Student: Which surface of the target does the binder cover?

Tutor: A patch of strands and loops, with a bit of helix, on a ricin B lectin domain-containing protein from Streptomycetaceae. The structures and outcomes we discuss are a model's predictions, plausible but untested by experiment.

Student: The target sequence is: MAQLESGLYTIQSGDARIGRARHEALDLSPKAVFANTDDQEAVWLVEAYPNNHYRLYAKGAPTAVEDLQPAGPLVSLLLDQGDAPEWELIPVDGVPDTYRIKSPQGSSWTVLEPGRQSRIEVIPVLEGSTAFTFARIGR

The starting design, an 80-residue minibinder, is: QSRAERYADFIDGNPELRREFSPVISGFSDAELEFFYREMAEFLEDQLDIEPLEDENDISEEVLASYLRSFLREYRALRQ

Backbone model:
Amino acid sequence: MAQLESGLYTIQSGDARIGRARHEALDLSPKAVFANTDDQEAVWLVEAYPNNHYRLYAKGAPTAVEDLQPAGPLVSLLLDQGDAPEWELIPVDGVPDTYRIKSPQGSSWTVLEPGRQSRIEVIPVLEGSTAFTFARIGR
Amino acid sequence: QSRAERYADFIDGNPELRREFSPVISGFSDAELEFFYREMAEFLEDQLDIEPLEDENDISEEVLASYLRSFLREYRALRQ
């Protein structure tokens, strides 16, 4: 019960909606993931795994660091989707449904430019990584 | 030919998609299939901002298949 349940969610950092862009190239290249996305209806599939690990899907495609590097921009994979990692969600003490999101390599989802549409960067930060709030859709 | 029939034909024409969809839909009634394809069409339209089975679309079959798999993944999650 303390762990986030599998299902459909919105994800926000503060007031910034997180997701893929409303309009994207219609090809199989990796798709960028943004803070302050222009898709006001962005929805995430959250798939729970043991030990507070999750696969996170934007528009049904699982997320990874671009080119599978230890750090870099966050993307959704349309090809080789089995390469997507399980992200660790670390609860923010005292803030409901709010987590820091960490890669297996220790990098964290980070919003570097919170005031505008910007790509989410997955970078090595020890403290001060961005917190993300998950809200369950349609029960 | 209805939209539901066009989706069915596309999926049946792709052996990998047919294998992936069959466990989900093989026991559906006609009404359940109609609802399923309607939900699928709405998902595709929201994601693509077009009707992907229309003749004038430039969308490739590979891109369409990718989005159909994305729908199936979300559909299964809601039913589990």

What does Glu62→Trp do in the binder's fourth helix?

Tutor: The starting design has no reliable pose, so the glutamate has no known partners. The mutation is predicted to be deleterious and is dropped. The pose stays uncertain, leaving no contacts to explain why.

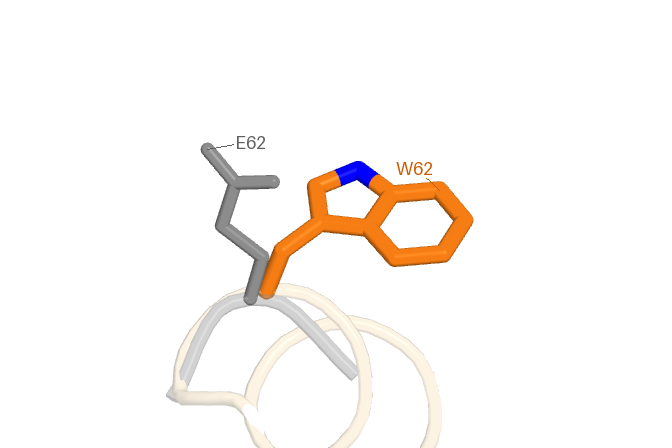
Glu62→Trp, with the old binder overlaid on the new pose and no target residue in range; close-ups show old side chains gray, new ones orange and target residues blue. These views use one predicted model apiece and draw its polar contacts as dashes; only those that persist from model to model count as bonds in the text.

Student: And Leu78→Ile, in the same helix?

Tutor: This leucine has no assignable contacts either. The swap is predicted to be neutral and is not kept. The binder still lacks a dependable placement.

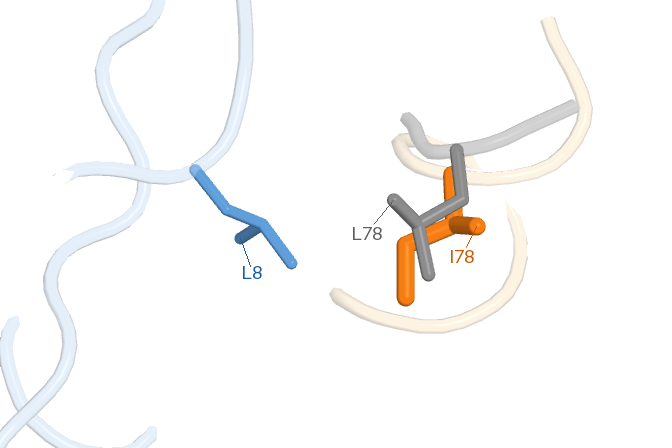
Leu78→Ile beside target Leu8.

Student: What about Ser66→Ala?

Tutor: The serine, also in helix four, likewise has no known partner. Predicted binding is stronger, making this the best design so far. A pose now emerges, with Ala66 grazing target Leu28. Alanine favors helices and suits a nonpolar neighbor, either of which may help.

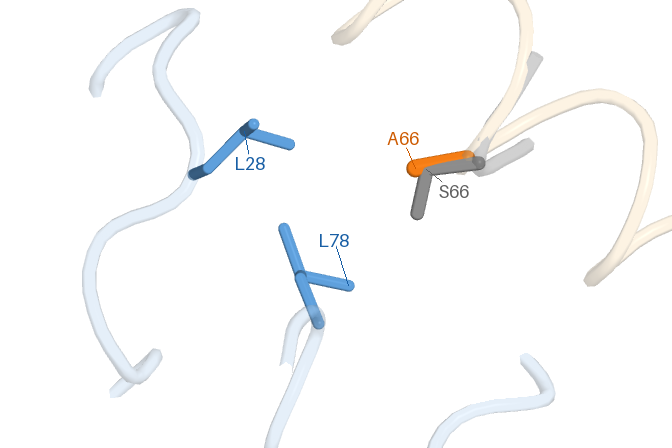
Ser66→Ala with target Leu28 and Leu78.

Student: How does Arg73→Ser fare on that design?

Tutor: This helix-four arginine lies against target Leu45 and Tyr57 and hydrogen-bonds to Gln81 and the Gly60 backbone. The mutation is predicted to be strongly deleterious, so arginine stays. The pose becomes unreliable, probably because serine is too short to supply either the packing or those bonds.

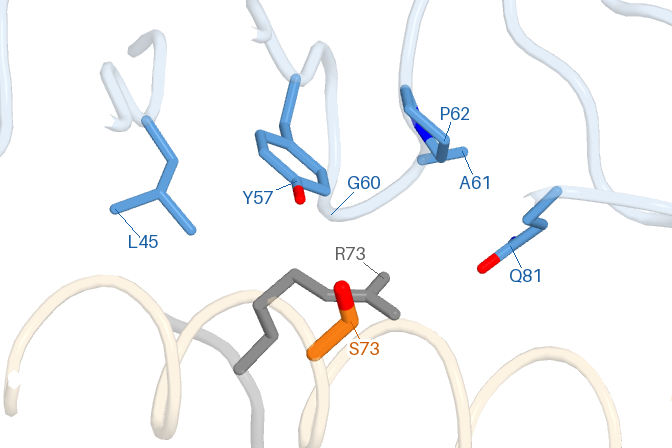
Arg73→Ser with target Leu45, Tyr57, Gly60 and Gln81.

Student: What if Glu62→Lys reverses a charge?

Tutor: The glutamate rests on target Leu28. Predicted binding is essentially unchanged, and glutamate remains. Lysine only brushes that leucine, and the sign of the charge seems to matter little here.

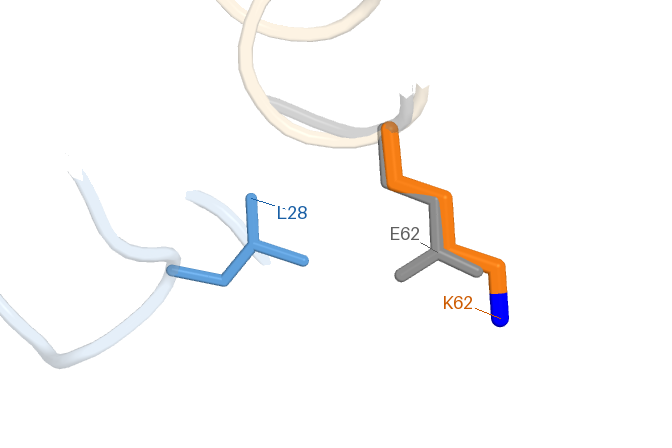
Glu62→Lys beside target Leu28.

Student: And Gln47→Asn/Glu74→Gln together?

Tutor: Gln47, in helix three, contacts and hydrogen-bonds to target Lys59. Glu74, in helix four, sits against target Gly60 and bonds to its backbone. The pair is predicted to be beneficial, and both carry forward. Asn47 keeps the packing without the hydrogen bond, while Gln74 keeps both interactions. These contacts don't explain the gain, and neither mutation can be credited alone.

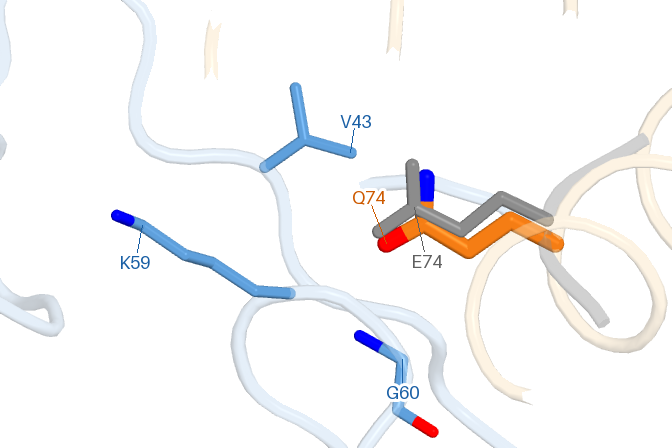
Glu74→Gln with target Val43, Lys59 and Gly60.

Student: What happens with Phe43→Leu?

Tutor: The phenylalanine, in helix three, just reaches target Lys59. Predicted binding is much weaker, so the variant is discarded. Leucine makes no lasting target contact, and binder Tyr67 loses its hydrogen bond to target Arg20. Perhaps the ring helps hold the binder's helices in position.

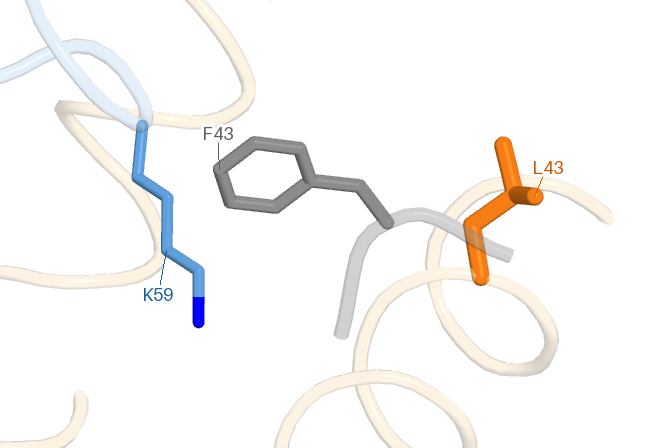
Phe43→Leu near target Lys59.

Student: What does Arg73→Ser do in the present design?

Tutor: The arginine still engages target Leu45, Tyr57, Gly60 and Gln81. Again the mutation is predicted to be highly deleterious and is rejected. Serine only skims Leu45 and Gly60, and binder Gln74 loses its hold on Gly60, suggesting that arginine also steadies its neighbor.

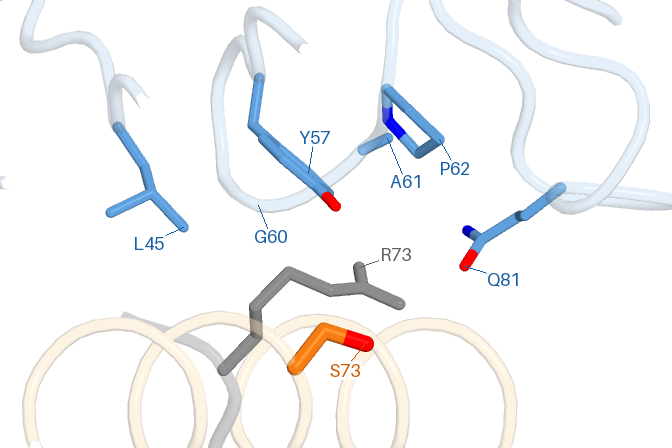
Arg73→Ser among target Leu45, Tyr57, Gly60 and Gln81.

Student: How about Asp46→Trp/Tyr67→Phe?

Tutor: Asp46, in helix three, lies near the like-charged target Glu41. Tyr67, in helix four, hydrogen-bonds to target Arg20 and Glu24. Predicted binding is far weaker, and neither mutation is kept. No trustworthy pose remains. The missing hydroxyl or the bulky tryptophan could be responsible, but this variant cannot separate them.

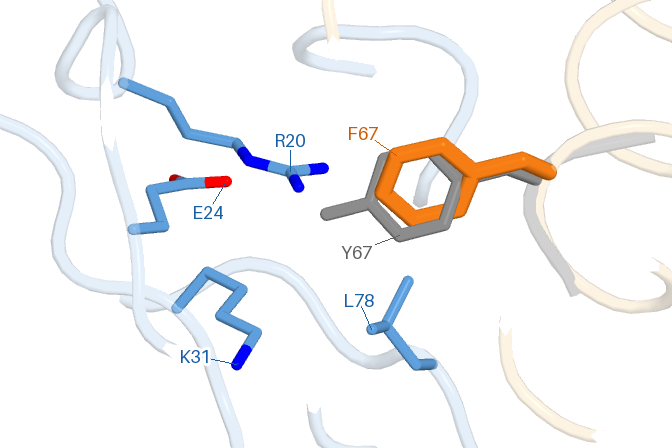
Tyr67→Phe near target Arg20 and Glu24, with the variant overlaid on the earlier design's pose.

Student: And Gln74→Gly?

Tutor: The glutamine leans on target Gly60 and bonds to its backbone. Removing it is predicted to be severely deleterious, so it stays. Glycine retains only a faint contact with target Leu45. It probably leaves a gap and may also loosen the helix.

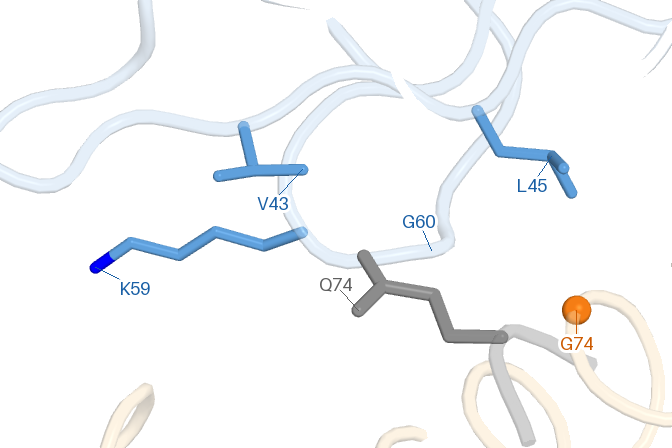
Gln74→Gly with target Leu45, Lys59 and Gly60.

Student: What does Ser60→Pro do?

Tutor: This binder loop serine has no consistent target contact. The mutation is predicted to be beneficial and joins the best design so far. Proline lightly touches target Leu26, Asn47 gains a backbone hydrogen bond to target Lys59, and Gln74 meets target Leu8. Meanwhile, Val63 leaves target Leu28, Arg73 leaves Leu45, and Gln74 gives up its bond to Gly60. A stiffer loop may reseat the binder.

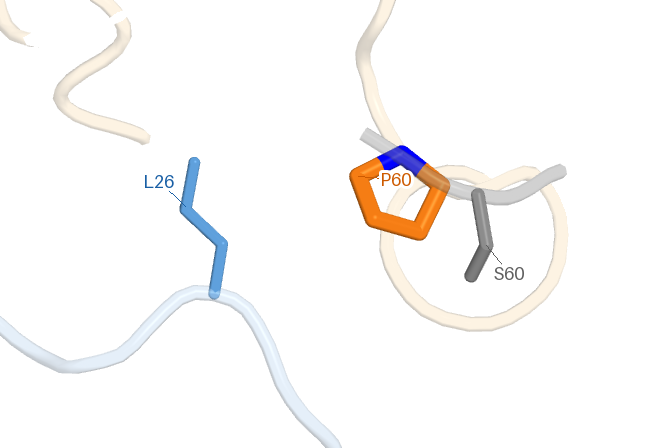
Ser60→Pro beside target Leu26.

Student: What about Asp49→Asn?

Tutor: This loop aspartate lies against target His23 and hydrogen-bonds to it. The predicted effect is neutral, and aspartate is retained. Asparagine rests on target Arg22 instead, so one contact may offset the other.

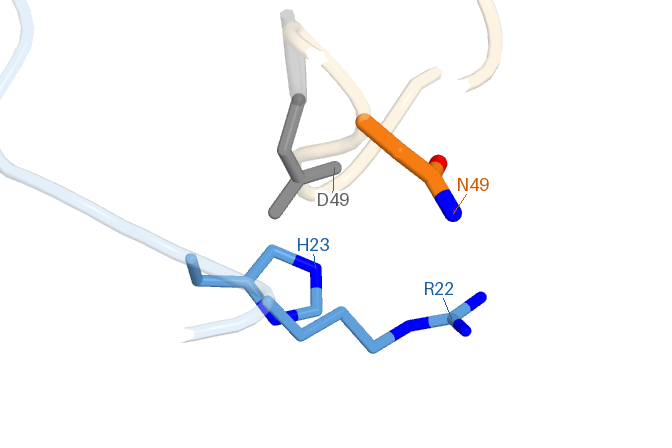
Asp49→Asn with target Arg22 and His23.

Student: And Tyr67→Phe by itself?

Tutor: The tyrosine bonds to target Arg20 and Glu24. Predicted binding becomes much weaker, and tyrosine stays. The pose is no longer reliable. Since only the hydroxyl is removed, its hydrogen bonding probably anchors this part of the interface. That loss could also account for the earlier double mutation's result.

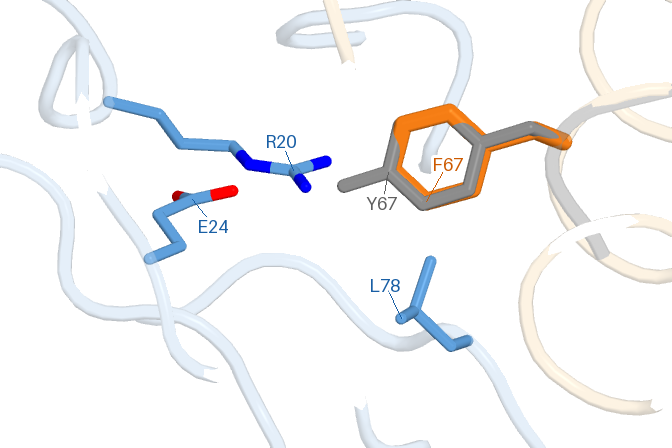
Tyr67→Phe alongside target Arg20 and Glu24, with the variant overlaid on the earlier design's pose.

Student: How does Asn47→Glu/Gln74→Trp fare?

Tutor: Asn47 touches target Lys59 and makes a backbone hydrogen bond with it, while Gln74 touches target Leu8. Together the mutations are predicted to be strongly deleterious, and both are dropped. Glu47 keeps the backbone bond and Trp74 still meets Leu8. Binder Leu48, Val63 and Tyr67 gain packing on target Lys59, Leu28 and Leu26, respectively. However, Tyr67 loses both hydrogen bonds and Asp49 stops packing against target His23. The binder seems to shift at the expense of its polar anchors, though neither mutation can be singled out.

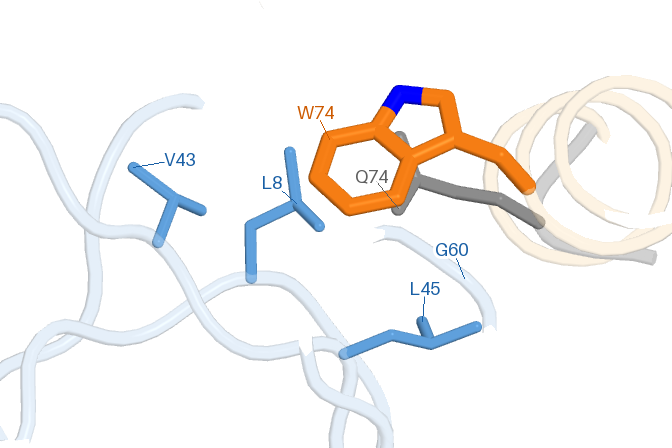
Gln74→Trp with target Leu8, Val43, Leu45 and Gly60.

Student: What about Ser70→Gly?

Tutor: The serine, in helix four, sits against target Gly60. Predicted binding is stronger, so glycine is carried forward. It makes only a glancing contact with Gly60, and Tyr67 loses its bond to target Glu24 while keeping Arg20. The contacts offer no clear explanation, though removing the side chain might ease crowding against the target loop.

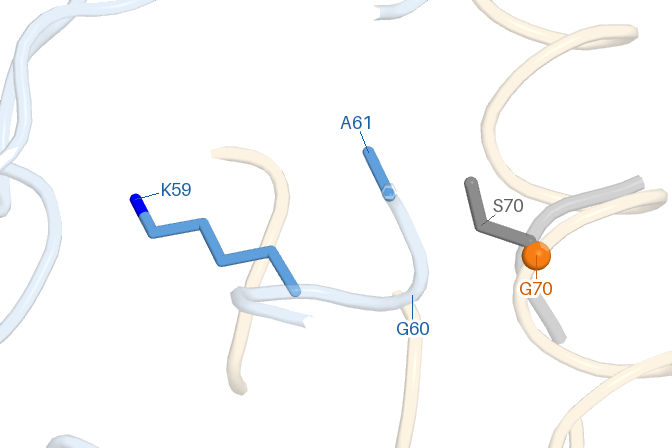
Ser70→Gly with target Lys59, Gly60 and Ala61.

Student: And Gly13→Arg?

Tutor: This glycine, in helix one, has no steady partner on the target. The mutation is predicted to be neutral and is left out. Arginine finds no partner either, which probably explains the indifference, although binder Asp46 now lies close to the like-charged target Glu41.

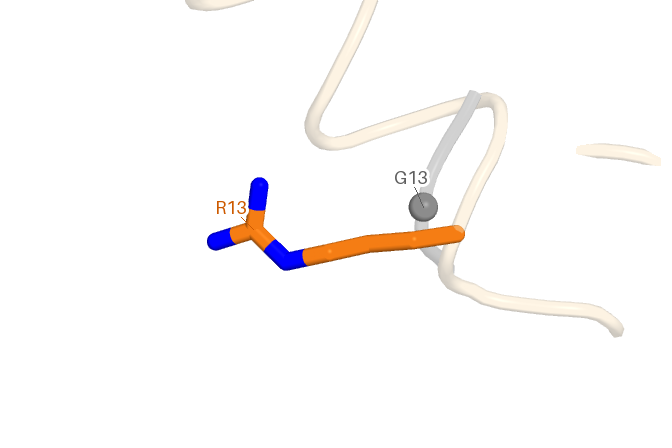
Gly13→Arg, with no target residue near enough to draw.

Student: Which design is best overall?

Tutor: The one carrying Gln47→Asn/Ser60→Pro/Ser66→Ala/Ser70→Gly/Glu74→Gln. Its predicted binding is far stronger than the starting design's, and its interface is modelled with confidence.

Its sequence is: QSRAERYADFIDGNPELRREFSPVISGFSDAELEFFYREMAEFLEDNLDIEPLEDENDIPEEVLAAYLRGFLRQYRALRQ

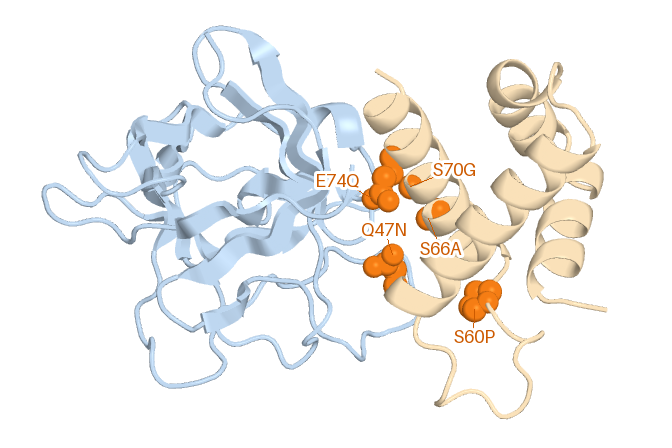
The final complex, with the target pale blue, the binder pale orange and the side chains that differ from the start as orange spheres.

Student: So what does this target want from a binder?

Tutor: The predictions favor an interface carried mainly by helix four, with two polar anchors. Arg73 offers a long side chain that lies on target Tyr57 and bonds to Gly60 and Gln81. Tyr67 offers a hydroxyl to target Arg20.

Around them, Gln74, Ala77 and Leu78 cover the strand patch of target Gly7, Leu8 and Leu45, while Leu53, Glu62 and Val63 meet the target loop from Leu26 to Leu28. Asn47 engages target Lys59 and Asp49 engages His23, though asparagine serves about as well at binder position 49.

Within the binder, the predictions also favor small residues at 66 and 70, proline at 60 and phenylalanine at 43. They argue against shortening Arg73 to serine, removing Tyr67's hydroxyl, replacing Phe43 with leucine, stripping Gln74 to glycine, or combining Glu47 with Trp74, even though that pair adds packing elsewhere.